A histidine on one β-strand of the target, a STAS/SEC14 domain-containing protein from an Anaerolineales bacterium, met the starting nanobody backbone to backbone. The nanobody's framework lay along that strand, while its CDR loops reached toward a helix and nearby loops.

Target sequence: MKWELIHNTIDKILVVKTEGVLDLPSADRMRAEGWKVLKEHKYLRCLLDHSKADGISLSTLEIYDLPKRYKELNIPYNFRMAVVVPNTMQEDMAFFETVCRNNGYSVSVFFDHESALSWLKS

Starting nanobody: QVQLVESGGGLVQAGGSLRLSCAASGITVSSYFMAWYRQDPGKQRALVARITRRGRTDYDDSVKGRFTISRDNAKNTVHLQMNSLKPEDTAVYYCNAIRGSYGEDYWGQGTQVTVSS

Co-folded model of the target and the binder:
């Protein structure tokens, strides 16, 4: 998996655009890099744009455990993340959304950038 | 096939002005959120200015009052007027168009702006 960090300096949102197959080692590196940048700029909002991703290689158990990685980084519960996904990833990302919310994290899944941005700004 | 082609970059002295243009083909600029981003040397791309489909404009605080984004629907172009340029405005400037679901996110190749002190 590859990613680029793009700053929406107007709304104080870090955009993370991904390509390729989402896998746990790359997700861990992306999360660490993204969180460092969010802290440096004091952003509390992220748009994770998977619209050009090719698929997911994370298991159901790996997705279930993702909130543990957020706790390890001390990500605050007032942090908000919108995730934009292609329809082919809908089921895995709906599960991810549920798992994150059950652990107190503000995560929402969308099928377009415009809806994701609107939610982050609300 | 969608293309965004930036022009108008170059070398300018501090206090000077440049006007960037983004010529679009394969899309209608009024149907997209149009934006200018810049990438400073060794840094990530950052939003500078945007114009919504309804024509509302927003700017990064560091350029407010100096930069103006505008849209010419008849020529299918977006512009960035950059006044009172500073050396810290030195960057590659990118035109961006975003709309709707799934990957309607188009970028130009970028144009270099260099501001000498």
């Amino acid at each position: 998996m590859k990613w680029e960090l793009i700053h929406n300096t107007i709304d104080k949102i870090l955009v993370v655009k991904t390509e390729g197959v989402l896998d746990l080692p790359s997700a861990d590196r992306m999360r660490a890099e993204g969180w460092k940048v969010l802290k440096e700029h004091k952003y509390l909002r992220c748009l994770l744009d998977h619209s050009k991703a090719d698929g997911i290689s994370l298991s159901t158990l790996e997705i279930y455990d993702l909130p543990k990685r957020y706790k390890e980084l001390n990500i605050p519960y007032n942090f908000r993340m919108a995730v934009v996904v292609p329809n082919t990833m809908q089921e895995d990302m709906a599960f991810f959304e549920t798992v994150c919310r059950n652990n107190g994290y503000s995560v929402s899944v969308f099928f377009d950038h415009e809806s994701a941005l609107s939610w982050l700004k609300s | 096939q969608v293309q965004l082609v930036e022009s108008g970059g170059g070398l300018v002295q501090a206090g000077g002005s440049l006007r960037l243009s983004c010529a679009a083909s394969g899309i209608t600029v009024s149907s997209y959120f149009m934006a200018w981003y810049r990438q400073d040397p060794g840094k990530q791309r950052a939003l500078v200015a945007r114009i919504t489909r309804r024509g509302r404009t927003d700017y990064d605080d560091s350029v407010k009052g100096r930069f103006t984004i505008s849209r010419d629907n008849a020529k299918n172009t977006v512009h960035l007027q950059m006044n009172s340029l500073k050396p810290e405005d030195t960057a590659v400037y990118y035109c961006n168009a975003i709309r709707g679901s799934y990957g309607e996110d188009y970028w130009g190749q970028g144009t270099q702006v260099t501001v000498s002190s």

All structures and binding effects described here were inferred by computation, not observed. Numbering is sequential along each chain and follows no antibody scheme. Edits were always made in the nanobody, and each mutant was compared with the template, the best design up to that point.

## Mutant 1: positions 30 and 103

Ser30 to Gly in CDR1 was paired with Gly103 to Arg in CDR3. Ser30 had no lasting target contact, and Gly103 only grazed the target's Ser51 and Lys52. The pair was predicted to be advantageous and entered the template. Arg103 rested against Lys52, while Gly30 stayed clear of the target. The long arginine may have added useful surface, but neither edit can be credited alone.

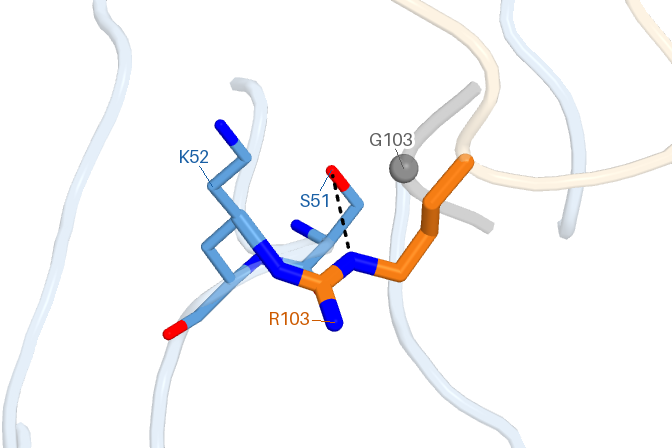
Gly103 to Arg, with the old side chain in gray, the new one in orange and target Ser51 and Lys52 in blue. Throughout, dashed lines are the polar contacts of just the one model drawn; the description keeps to bonds found in a majority of the models.

## Mutant 2: positions 58 and 100

Asp58 to Leu in CDR2 came with Gly100 to Asp in CDR3. Asp58 had leaned on target Ile10, and Gly100 had shared a backbone hydrogen bond with target His113. The calculation strongly disfavored this mutant and could not place it reliably. A new carboxylate near the target's Asp112 and Glu114 might be repelled, although either edit could be responsible.

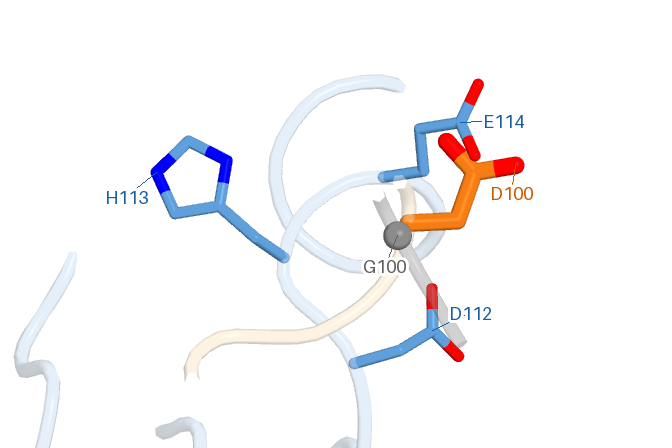
Gly100 to Asp, overlaid on the template's pose, with target Asp112, His113 and Glu114.

## Mutant 3: position 105

Asp105 to Met replaced a CDR3 residue that formed a salt bridge with target Lys17 but also sat near the like-charged target Asp49. Much weaker binding was predicted, with no dependable pose. The salt bridge was probably worth more than any relief from repulsion.

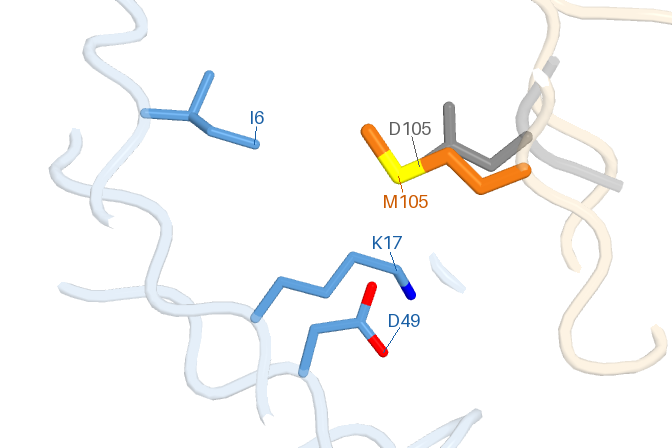
Asp105 to Met, with target Ile6, Lys17 and Asp49.

## Mutant 4: positions 101 and 103

Ser101 to Gly and Arg103 to Gly removed two CDR3 side chains, one brushing target Asp112 and the other lying against target Lys52. Together they were predicted to be highly damaging, and the binding mode became uncertain. Lost contact or a floppier, glycine-rich loop could explain this.

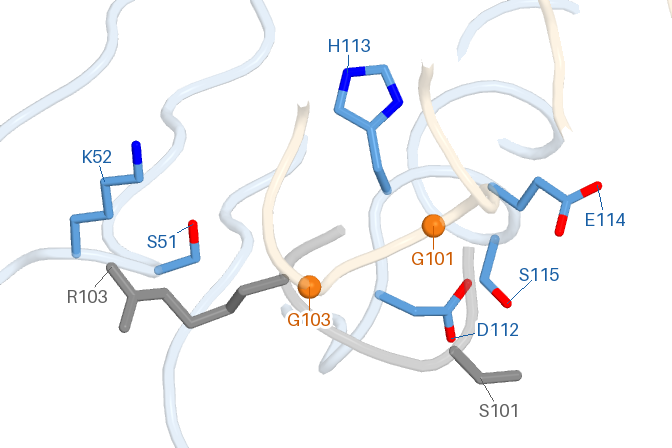
Ser101 to Gly and Arg103 to Gly, overlaid on the template's pose, near target Ser51, Lys52 and Asp112 through Ser115.

## Mutant 5: position 53

Arg53 to Tyr changed the CDR2 residue that made a salt bridge with Glu114 on the target's helix. This mutant was predicted to bind far more weakly. No trustworthy complex emerged, plausibly because a neutral ring cannot balance the glutamate's charge.

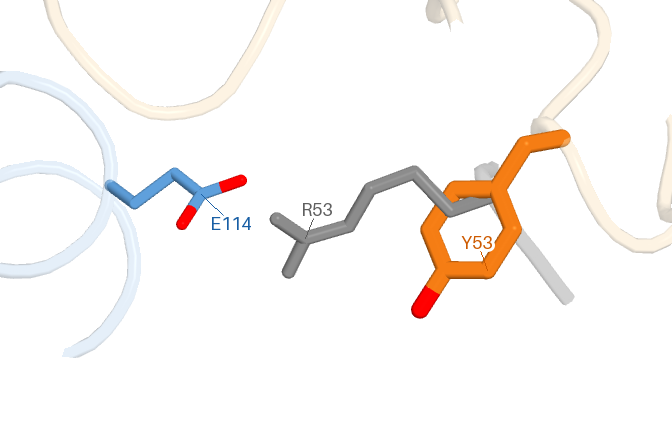
Arg53 to Tyr, with target Glu114.

## Mutant 6: position 50

Arg50 to Trp altered a CDR2 residue that touched target Ile10 and formed a salt bridge with target Asp11, close to the positive target Lys121. The edit was heavily disfavored by the calculation, which left the pose unresolved. Tryptophan offers hydrophobic surface, but it is bulky and presumably could not replace the pairing with Asp11.

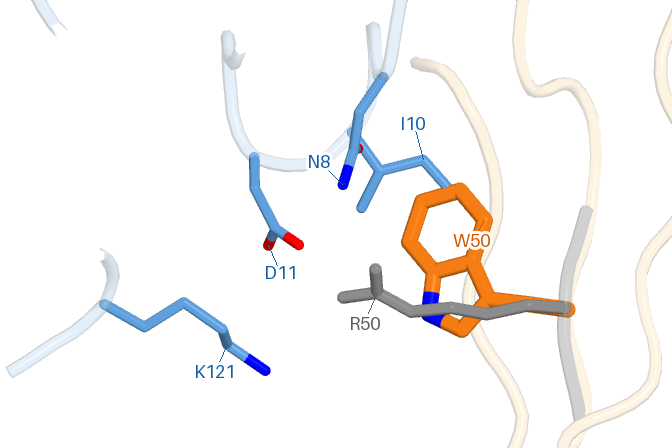
Arg50 to Trp, overlaid on the template's pose, with target Asn8, Ile10, Asp11 and Lys121.

## Mutant 7: position 58

Asp58 to Met, a single edit, put a flexible hydrophobic chain where aspartate had met target Ile10. The predicted damage was severe, and the nanobody could not be positioned with confidence. Methionine might seem a natural partner for isoleucine, so the aspartate likely did more than supply that contact.

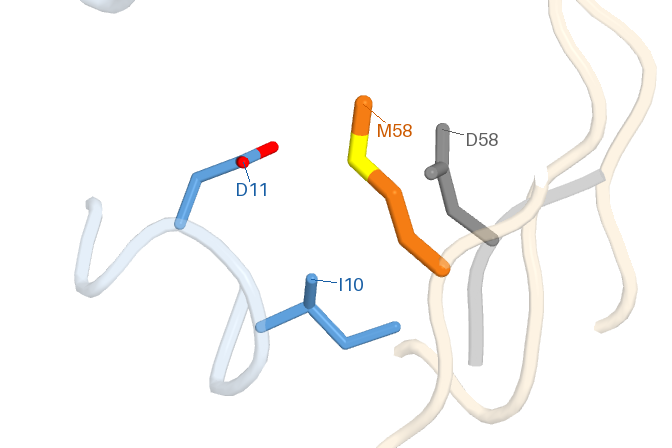
Asp58 to Met, with target Ile10 and Asp11.

## Mutant 8: position 53

Arg53 to Asn offered target Glu114 a short amide in place of its salt-bridge partner. Weaker binding was predicted, again without a reliable pose. Like tyrosine, asparagine probably lacked the charge that this contact needed.

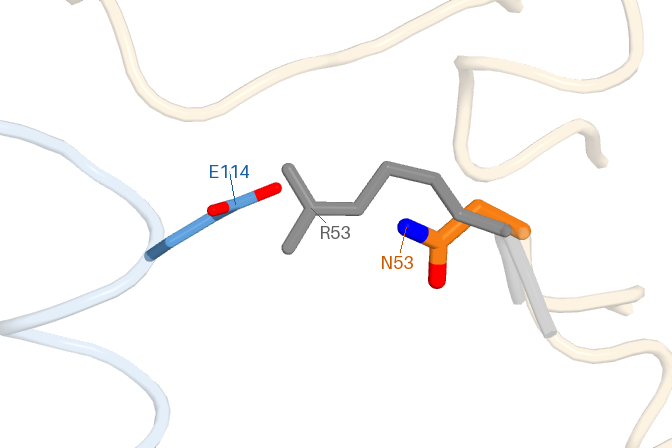
Arg53 to Asn, with target Glu114.

## Mutant 9: position 33

Phe33 to Asn exchanged a CDR1 ring that had pressed against target Glu114. The mutant was predicted to bind more tightly and became the template. Asn33 formed a hydrogen bond with Glu114, suggesting that this acidic spot suited a polar donor better than a nonpolar ring.

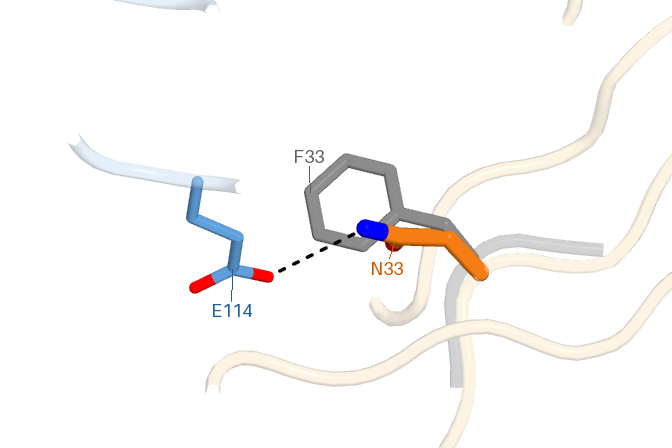
Phe33 to Asn, with target Glu114.

## Mutant 10: position 102

Tyr102 to Gly removed a CDR3 side chain that lay against target Ser51 and Pro86, at a position whose backbone was hydrogen-bonded to Ser51. The calculation strongly favored the edit, and it was carried forward. Gly102 kept the bond, and the nanobody's Ser101 and Arg103 each gained one to Ser51. Elsewhere, its Arg45 lost contact with target Ile6, and its Arg56 no longer sat near the like-charged target Lys121. Removing the ring may have let the loop settle closer around Ser51.

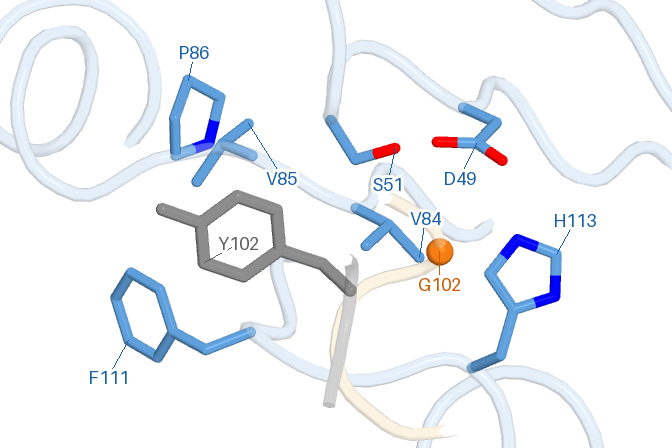
Tyr102 to Gly, with target residues including Ser51, Val84, Pro86 and Phe111.

## Mutant 11: positions 53 and 98

Arg53 to Lys was combined with Ile98 to Thr in CDR3. The old residues had formed the salt bridge with target Glu114 and packed against target His113, respectively. This combination was predicted to be damaging. Neither new residue held a target contact, and Ser101 lost its bond to target Ser51. Positive charge alone did not preserve the bridge here, though the smaller threonine may share the blame.

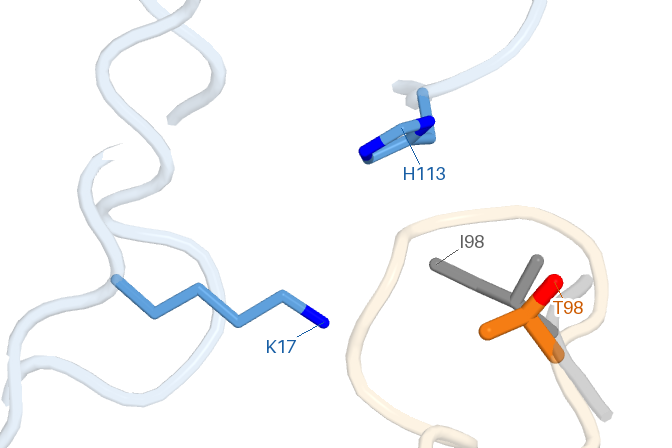
Ile98 to Thr, with target Lys17 and His113.

## Mutant 12: position 102

Gly102 to Lys added a long, charged side chain where the backbone bonded to target Ser51. Predicted binding was much weaker. Lys102 made no lasting contact, Ser101 also lost its bond to Ser51, and Arg56 returned toward target Lys121. The side chain probably kept the loop from seating.

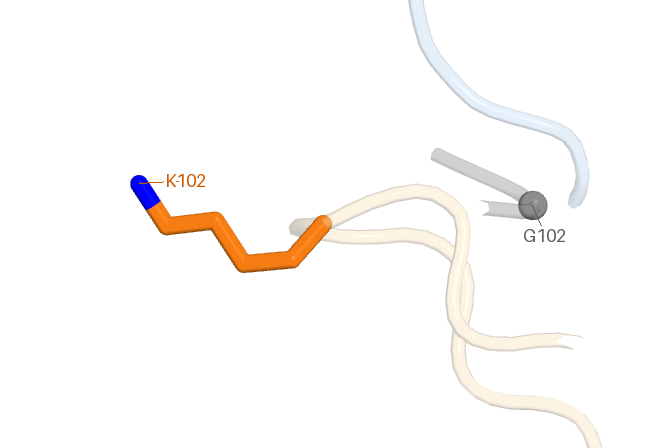
Gly102 to Lys, with the template overlaid on the new pose and no target residue near enough to draw.

## Mutant 13: position 58

Asp58 to Asn removed the charge, but kept the shape, of the residue beside target Ile10. The calculation disfavored it by a wide margin. Asn58 still touched Ile10, but the nanobody's Arg50 no longer did, and Ser101 lost its bond to target Ser51. The carboxylate may help position Arg50, which would also fit the leucine and methionine results, but the contacts do not establish this.

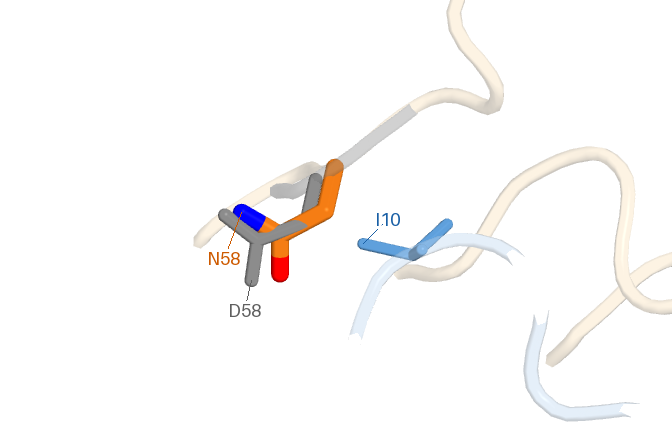
Asp58 to Asn, with target Ile10.

## Mutant 14: position 102

Gly102 to Pro stiffened the backbone at its hydrogen bond with target Ser51. The mutant was predicted to bind more weakly. Pro102 kept that bond and nestled among the target's Ser51, Val84, Phe111 and Asp112, while Arg45 regained target Ile6. However, Ser101 lost its bond to Ser51, Arg103 stopped packing against it, and Arg56 again neared target Lys121. The added contact apparently did not make up for disturbing the loop.

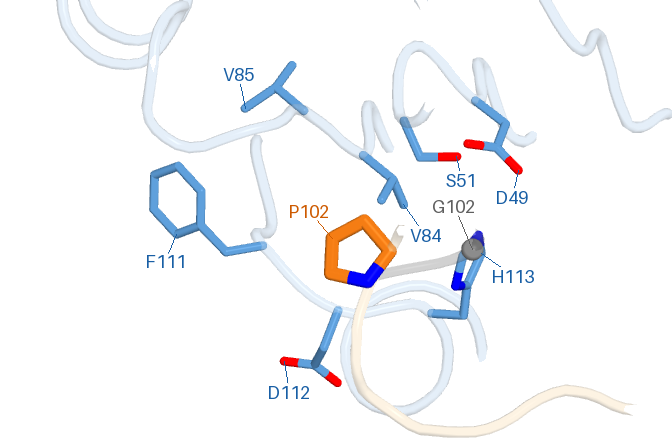
Gly102 to Pro, with target residues including Ser51, Val84, Phe111 and Asp112.

## Mutant 15: position 102

Gly102 to Arg placed a large cation at the same point of backbone contact with target Ser51. It was predicted to be very damaging. Arg102 touched target Ser51 and Pro86, as tyrosine had, but the backbone bonds from positions 101 and 102 disappeared, and Arg56 drew near target Lys121. Every side chain tried here fared worse than glycine, which points to a need for space or backbone freedom.

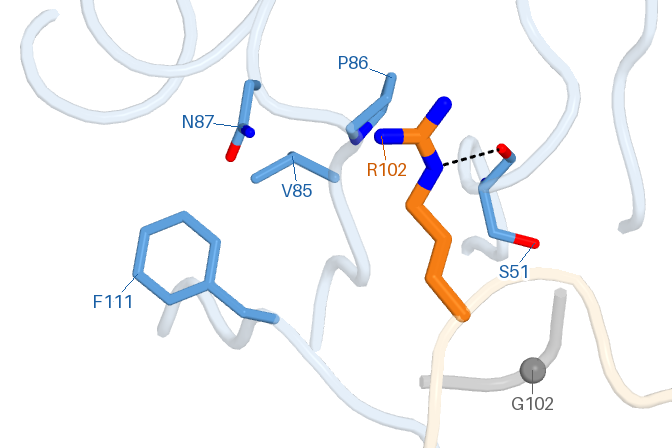
Gly102 to Arg, with the template overlaid on the new pose, near target Ser51, Pro86 and Phe111.

## Mutant 16: positions 98 and 100

Ile98 to Ala and Gly100 to Pro changed two partners of target His113, one through side-chain packing and one through a backbone hydrogen bond. Far weaker binding was predicted. Ala98 lost its contact, while Pro100 made backbone bonds with target His113 and Glu114 and pressed against the latter. The Arg53 salt bridge and the Ser101 bond were lost, and Arg56 approached target Lys121. Proline may have crowded Arg53 away from Glu114, but the two effects cannot be separated.

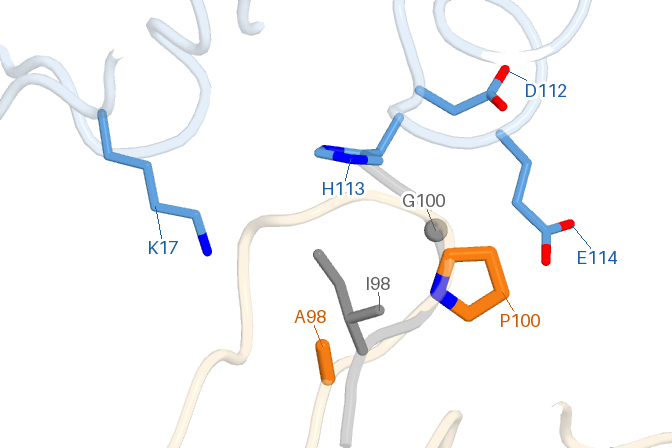
Ile98 to Ala and Gly100 to Pro, with target Lys17, Asp112, His113 and Glu114.

## Mutant 17: position 101

Ser101 to Arg enlarged a CDR3 residue whose backbone bonded to target Ser51. The edit was disfavored by the calculation. Arg101 lay against target Asp112 without forming a salt bridge, the bond to Ser51 was gone, and Arg56 sat near target Lys121. The larger side chain likely shifted the loop without gaining a charge pair in return.

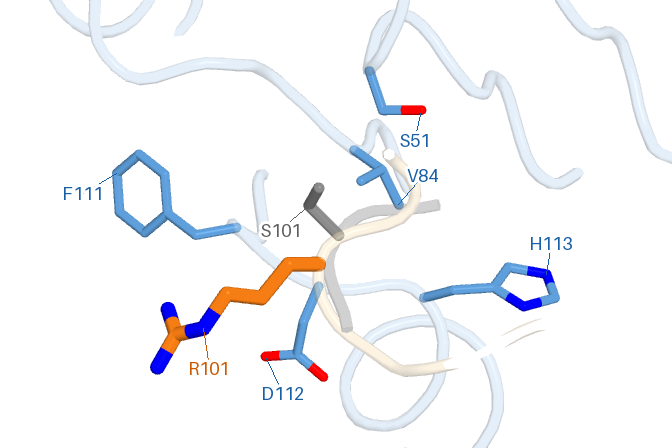
Ser101 to Arg, with target residues including Ser51, Asp112 and His113.

## What the target wants

The best design was mutant 10, carrying Ser30 to Gly, Phe33 to Asn, Tyr102 to Gly and Gly103 to Arg. It had a confidently modelled interface and was predicted to bind far more tightly than the starting nanobody.

Final nanobody: QVQLVESGGGLVQAGGSLRLSCAASGITVGSYNMAWYRQDPGKQRALVARITRRGRTDYDDSVKGRFTISRDNAKNTVHLQMNSLKPEDTAVYYCNAIRGSGREDYWGQGTQVTVSS

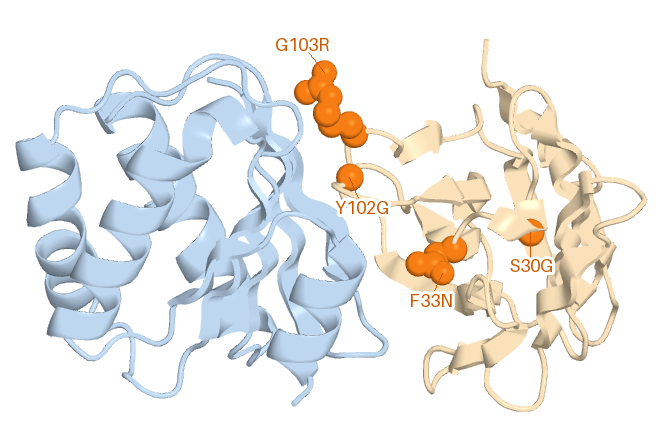
The final complex, with the target in pale blue, the nanobody in pale orange and the side chains that differ from the start as orange spheres.

The nanobody's framework residues Tyr37, Gln44, Arg45, Leu47 and Asp60 held the target from Glu4 to Ile10, including backbone pairing with His7. They were never edited, so their preferences remain untested.

The predictions favor keeping three salt bridges: nanobody Arg50 with target Asp11, Arg53 with Glu114, and Asp105 with Lys17. They also favor aspartate at nanobody position 58, even beside the hydrophobic target Ile10. At position 33, polar asparagine was preferred to phenylalanine, although its bond to Glu114 was not among the final design's steady contacts.

In CDR3, the predictions favor Ser101 and Gly102, whose backbones joined Arg103 in hydrogen bonding to target Ser51. Ile98 and Gly100 engaged target His113, though they and Arg103 were only ever edited in pairs. The calculations argue against neutralizing the charged anchors, enlarging positions 101 or 102, and trading the hydrogen bonds around Ser51 for extra side-chain contact.